# Shaping a nanobody against a DUF2262 protein

The target is a DUF2262 domain-containing protein from Capnocytophaga: MKSLQLTDLKKHETLPNSYQVSLAYKGRKVDLILDNYAYSLQQLLETANNLLVSLPDMDSKARRYLAQENIERFNTCREQQQEPTVSEEYLEHAMQLSAIQLFDESIDFYYHLNCDKDYQLIVEVDLLRGYKNPTFRQWFADAQVENKYLKKVTSFLKKVFKGK

The starting binder is a nanobody of 122 residues: QVQLAESGGGLVQAGGSLRLSCAASGRTSSLHVMGWFRQAPGKERDFVAGIYLRSGITYYADSVKGRFTITRDNYKNTLYLQMDSLKPEDTAVYYCKGVKIFIATGLYEDVWGQGTLVTVSS

The predicted pose of the binder on its target:
Amino acid sequence: MKSLQLTDLKKHETLPNSYQVSLAYKGRKVDLILDNYAYSLQQLLETANNLLVSLPDMDSKARRYLAQENIERFNTCREQQQEPTVSEEYLEHAMQLSAIQLFDESIDFYYHLNCDKDYQLIVEVDLLRGYKNPTFRQWFADAQVENKYLKKVTSFLKKVFKGK
Amino acid sequence: QVQLAESGGGLVQAGGSLRLSCAASGRTSSLHVMGWFRQAPGKERDFVAGIYLRSGITYYADSVKGRFTITRDNYKNTLYLQMDSLKPEDTAVYYCKGVKIFIATGLYEDVWGQGTLVTVSS
Repeated sequence: MKSLQLTDLKKHETLPNSYQVSLAYKGRKVDLILDNYAYSLQQLLETANNLLVSLPDMDSKARRYLAQENIERFNTCREQQQEPTVSEEYLEHAMQLSAIQLFDESIDFYYHLNCDKDYQLIVEVDLLRGYKNPTFRQWFADAQVENKYLKKVTSFLKKVFKGK
Repeated sequence: QVQLAESGGGLVQAGGSLRLSCAASGRTSSLHVMGWFRQAPGKERDFVAGIYLRSGITYYADSVKGRFTITRDNYKNTLYLQMDSLKPEDTAVYYCKGVKIFIATGLYEDVWGQGTLVTVSS
């Protein structure tokens, strides 16, 4: 995978100090979001390029983890849709990486999975023990995406704190 | 995982000042927003002040503007609420809230502290 340069980065549409780039990965586009917090942009870019070296292995491990965690739920959904059940290996390969959000010391991987509707599975990857031995935690959500309310930080803060 | 722990609550006379702290531990770099809420006896939990950690932009409830100031320290793991010109109606349990945003989807996850009691006597 080609190393990223500063010129490849686009500012995130709504979040200050955050950047995004579209990766070509396994014949698809994957969005990489550099969530710039304490690091300089150059340091964050170096971290991103180190991630890209390990990405195929981390993606594979994350999808295996997700398949193990979700096989019963997925097959229950398939039975309700009157579809045959599948193996963990099938489910592992059915999920496709769509986005990566990179923080100073951890990563979120975003996957799509379709059954009765499109689901967003998110894996939080803890890098405490390095890239070879990541620790995973999943987060599961409906795949609806609403980035419009991030266009202005003050409006977003008002929504987050008052929009109950 | 992120954990939040508030401190600095106590008893203070009207017109006085108090400084609350919220210590964040764990994966604190994943937080985008921190803020303060308060809950008076018999009332709903109300927003007090918030900060977007990436930019430092702040937002305050109208009832506390000019009296309360939200800040964070140089170490980036502690949020403060400086409360000046305190009134009896500021009496409440004060809670710290942290928010992680999943930027690609716009969804978010909250975390709350356990609260610290502030009592303002007349």

Residues are numbered sequentially along each chain, without an antibody numbering scheme.

The site spans strands, loops and a helical stretch. The target's strands offer a largely nonpolar patch at Y110, I122 and W139, which the binder's CDR3 loop covers. Acidic target residues, including E105, D108, E124 and D126, meet CDR1 and binder K100. The target's helix, from V153 to K162, lies against all three CDRs and part of the framework.

All structures and binding changes here come from computational prediction, and none is measured in a laboratory. Each round makes one or more replacements in the running best and is compared with it.

## Round 1: L53I

Predicted affinity falls with L53I in CDR2, so the starting design remains the running best. Binder L53 only grazes target Y37, and the isoleucine variant cannot be placed reliably on the target. So slight a contact does not explain the loss, though branching nearer the backbone may disturb the loop.

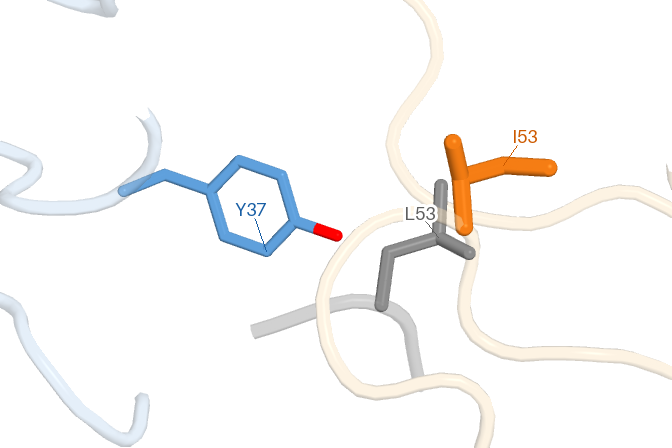
L53I beside target Y37, with the old side chain in gray, the new one in orange and the target residue in blue. Dashes in these pictures mark polar contacts in a single prediction; some don't hold up in repeat predictions, and the text doesn't count them.

## Round 2: A104V

A104V in CDR3 makes predicted binding stronger and is carried forward. The alanine rests against target Y110, while valine keeps that contact and also reaches target A99. Its two extra methyl groups probably fill spare room on this nonpolar surface, although contacts also shift elsewhere.

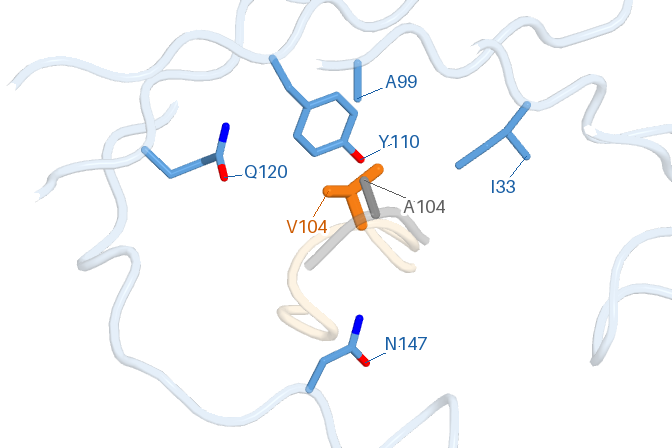
A104V among target I33, A99, Y110, Q120 and N147.

## Round 3: K100L+I101A

With K100L+I101A in CDR3, predicted affinity falls sharply, and both replacements are dropped. Binder K100 forms salt bridges with target D108 and E124 and lies against target F103, while binder I101 touches target F156. The variant has no dependable pose. Leucine removes a charge and alanine removes bulk, so either could be responsible.

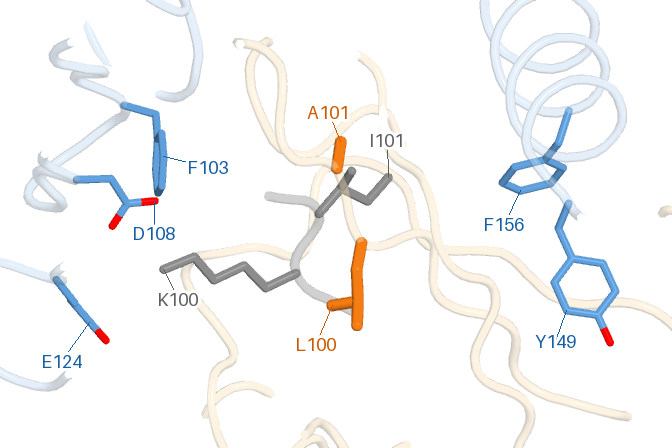
K100L+I101A with target F103, D108, E124, Y149 and F156.

## Round 4: G50N

Predicted binding is much weaker after G50N in CDR2, and glycine stays. Binder G50 sits just within reach of target F161 on the helix, and the asparagine variant yields no trustworthy complex. A plausible reading is that there is little room here for a side chain, especially a polar one beside an aromatic ring.

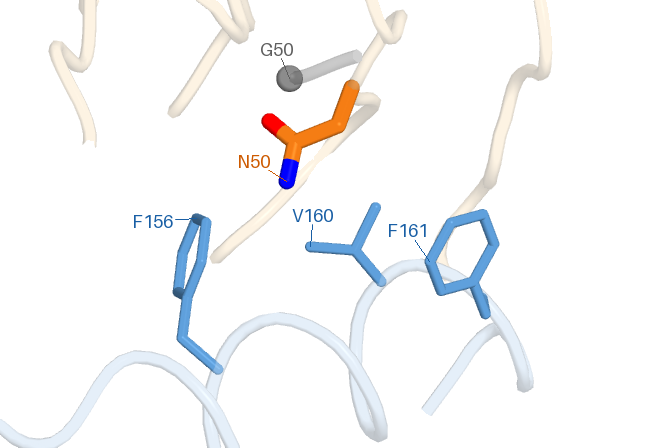
G50N near target F156, V160 and F161.

## Round 5: V33A+T105I

Under V33A+T105I, predicted affinity rises, and the pair joins the running best. In CDR1, binder V33 touches target F161, whereas the smaller alanine meets both L157 and F161, perhaps because the helix settles closer. In CDR3, isoleucine keeps threonine's contacts with target Y110 and Q120 and adds I122, W139 and V145.

Trading a hydroxyl for more hydrocarbon should suit that patch. Neither replacement is tried alone, however, so the gain belongs to the pair.

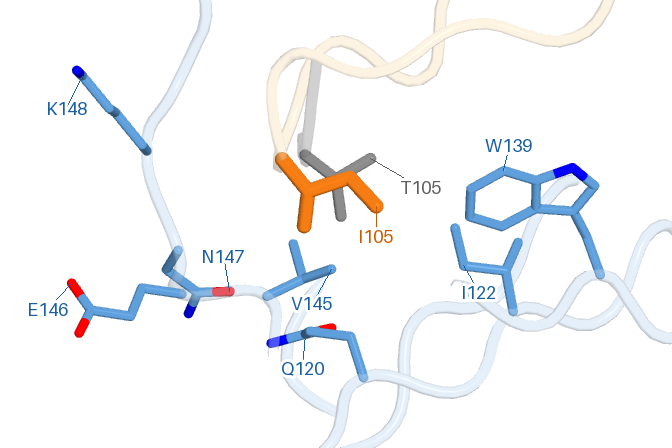
T105I with target Q120, I122, W139 and V145 through K148.

## Round 6: S29V

S29V in CDR1 gives far weaker predicted binding and is set aside. Binder S29 lies against target Y37 and D104 and hydrogen-bonds to target E105 through both backbone and side chain. The valine variant's placement is uncertain, but its side chain cannot form a hydrogen bond, which probably matters beside this acidic loop.

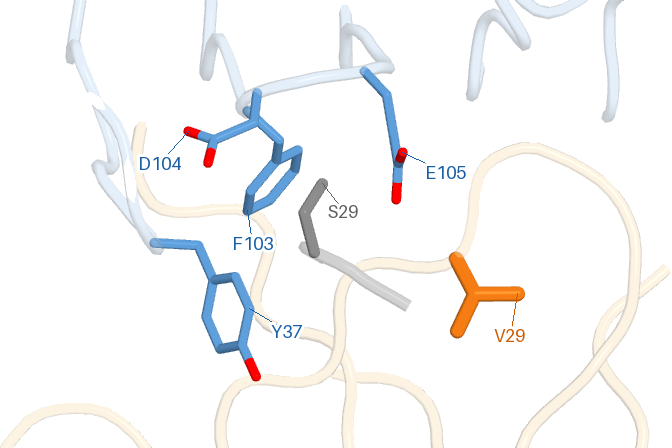
S29V, laid onto the earlier design's pose, with target Y37, F103, D104 and E105.

## Round 7: Y59M

Predicted affinity falls with Y59M in CDR2, so tyrosine is retained. Binder Y59 lies across target L157, K158 and F161 and hydrogen-bonds to the backbone of target T154. Methionine keeps target L157 and K158 and reaches K162, but loses F161 and the hydrogen bond. The helix seems to prefer a ring with a polar tip to a flexible nonpolar chain.

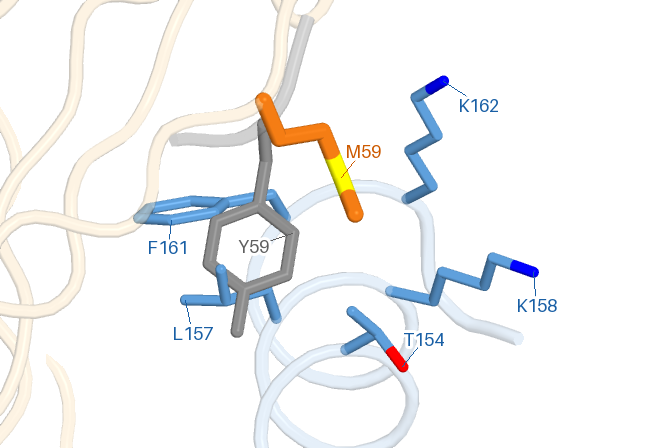
Y59M against target T154, L157, K158, F161 and K162.

## Round 8: I101L+I105P

The CDR3 pair I101L+I105P makes predicted binding much weaker, and the running best is unchanged. At position 101, leucine keeps target F156 and gains L15, but loses target L157 and a backbone hydrogen bond to target Q101. At 105, proline gives up target Y110, Q120, I122, W139 and V145 for N147 and L150.

Proline also restricts the backbone and may redirect the loop, although its effect cannot be separated from leucine's.

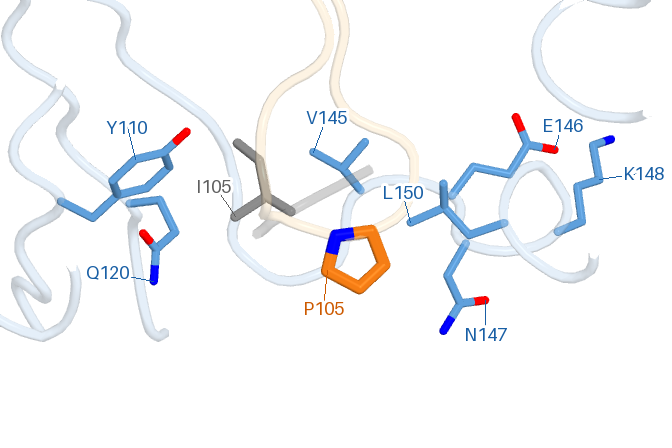
I105P with target Y110, Q120, V145, N147 and L150.

## Round 9: K100Q+I103F

Predicted affinity falls steeply with K100Q+I103F, and neither replacement is kept. Glutamine lacks the charge that binder K100 offers target D108 and E124. Binder I103 nestles against target L15, Q101 and L150, and its backbone hydrogen-bonds to the latter two, so a phenyl ring might crowd it out of place. With two changes and no reliable pose, the cause remains open.

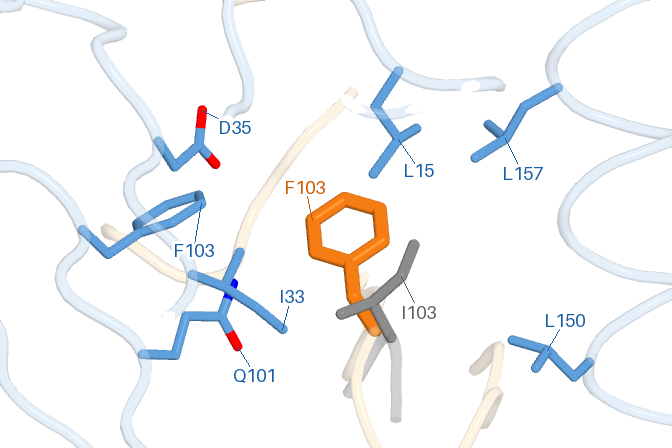
Binder I103F among target L15, I33, D35, Q101, F103, L150 and L157.

## Round 10: L53G

L53G leaves predicted binding far weaker, so leucine stays. A marginal contact with target Y37 becomes a marginal one with target F103, and the binder shifts on the target. Binder R54 gains a salt bridge with target D104, but binder S29 loses its contact with target Y37 and its side-chain hydrogen bond to target E105.

Since isoleucine also does worse here, leucine's particular shape may support the binder's own loops.

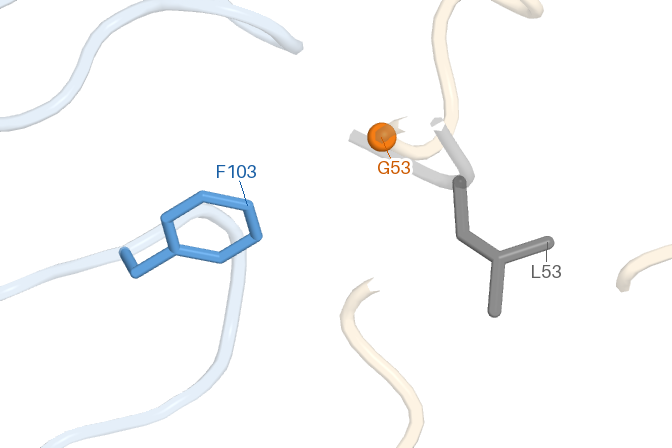
L53G near target F103, with the old binder laid onto the new pose.

## Round 11: K100H

With K100H, predicted affinity falls a long way, and lysine is retained. Histidine still touches target F103, reaches target W139 and hydrogen-bonds to target D108, but both salt bridges disappear. CDR1 also loses hydrogen bonds to target E105.

This round isolates position 100. It suggests that target D108 and E124 need a long, positively charged partner, which also fits the losses in rounds 3 and 9.

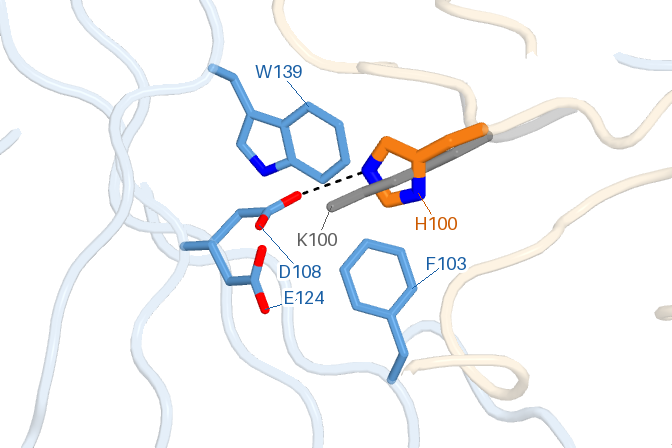
K100H with target F103, D108, E124 and W139.

## Round 12: S29K

Predicted binding is stronger with S29K, which enters the running best. Lysine keeps serine's contacts with target Y37 and D104, and exchanges the hydrogen bonds to target E105 for packing and a salt bridge. Read alongside S29V, this suggests that the acidic loop favors a polar partner, particularly a positive one.

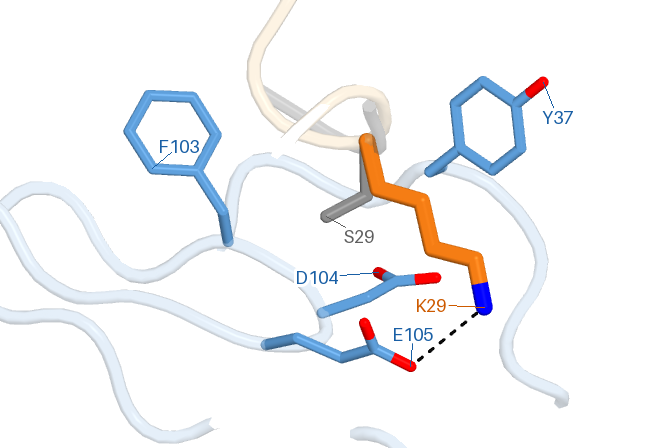
S29K beside target Y37, F103, D104 and E105.

## Round 13: R27I

Predicted affinity rises with R27I in CDR1, and the replacement is carried forward. Arginine touches target S106 and forms salt bridges with target E124 and D126, but also sits near the positive target R137. Isoleucine rests against target S106, E124, D126 and L128.

Added packing and relief from repulsion may outweigh the lost salt bridges. The value of a charge pair depends on the other charges around it.

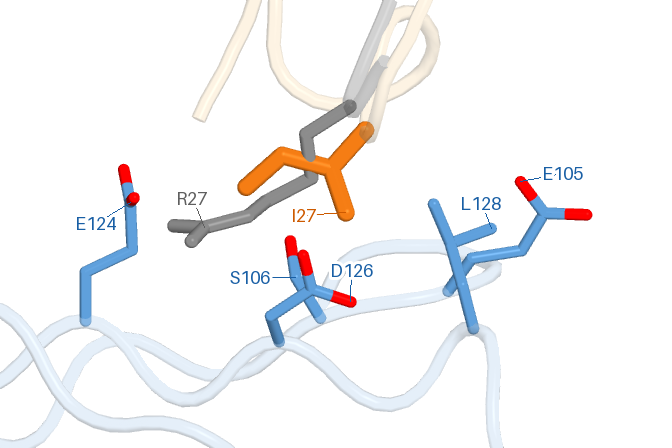
R27I with target E105, S106, E124, D126 and L128.

## Round 14: F102V

F102V in CDR3 results in weaker predicted binding and is dropped. Phenylalanine spans target Y110, I122 and W139, whereas valine misses I122. The backbones of binder I101 and I103 also lose their hydrogen bonds to target Q101. The large ring probably both fills the patch and helps seat the loop.

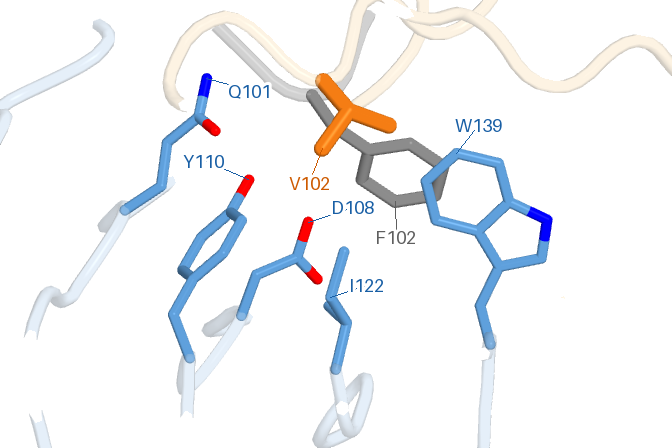
F102V with target Q101, D108, Y110, I122 and W139.

## Round 15: F102Y

Predicted affinity is essentially unchanged by F102Y, so the running best keeps phenylalanine. Tyrosine preserves the contacts with target Y110, I122 and W139 and adds D108, while target W139 loses binder I105 and gains binder E109. The ring appears to be what counts, with the hydroxyl merely tolerated.

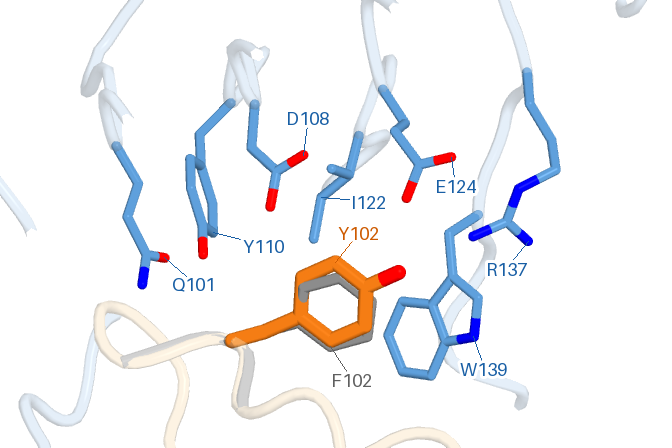
F102Y with target D108, Y110, I122 and W139 among its neighbors.

## Round 16: I51V

After I51V in CDR2, predicted binding is about the same, and isoleucine stays. Either residue only brushes target F161, so removing one methyl group seems to change little at the interface.

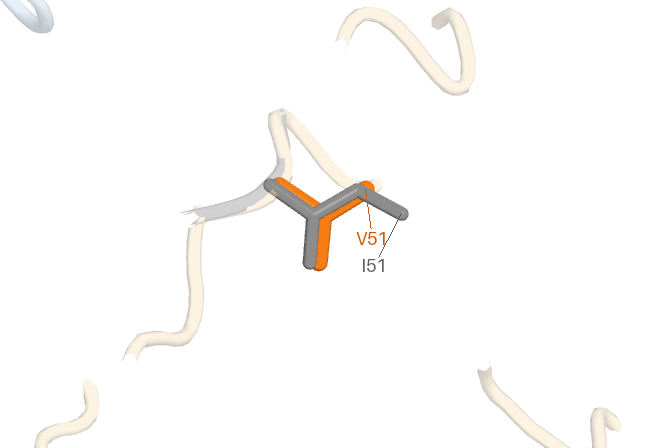
I51V, with no target residue close enough to be drawn.

## The final design

The best design overall carries R27I+S29K+V33A+A104V+T105I. Its predicted binding is far stronger than the starting design's, and its interface is modelled with confidence.

Its sequence is: QVQLAESGGGLVQAGGSLRLSCAASGITKSLHAMGWFRQAPGKERDFVAGIYLRSGITYYADSVKGRFTITRDNYKNTLYLQMDSLKPEDTAVYYCKGVKIFIVIGLYEDVWGQGTLVTVSS

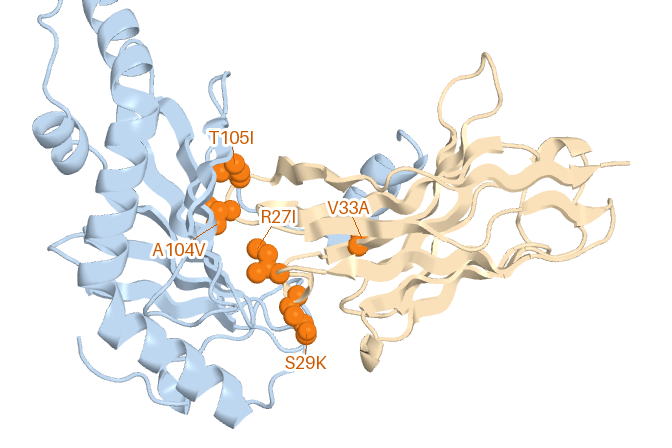
The final complex, with the target in pale blue, the binder in pale orange and the side chains that differ from the start as orange spheres.

## What this target wants from a binder

The predictions favor a largely hydrophobic CDR3 with a charged anchor. On the binder, this means lysine at 100 for target D108 and E124, an aromatic ring at 102 for target Y110, I122 and W139, and valine over alanine at 104. Isoleucines at 101, 103 and 105 complete the packing, though the evidence for each comes from paired replacements.

In CDR1, the predictions favor nonpolar isoleucine at 27, where arginine approaches target R137, and lysine at 29 beside target D104 and E105, although its salt bridge is absent from the final model. Along the target's helix, they favor glycine at binder position 50 and tyrosine at 59. Alanine at 33 is supported only together with T105I.

To preserve predicted affinity, avoid removing the charge at binder position 100, shrinking the ring at 102, or placing a nonpolar side chain such as valine at 29. Treat proline at 105 with caution. Keep binder G50 and L53 as well, since the replacements tried there weaken predicted binding even though both residues hardly meet the target.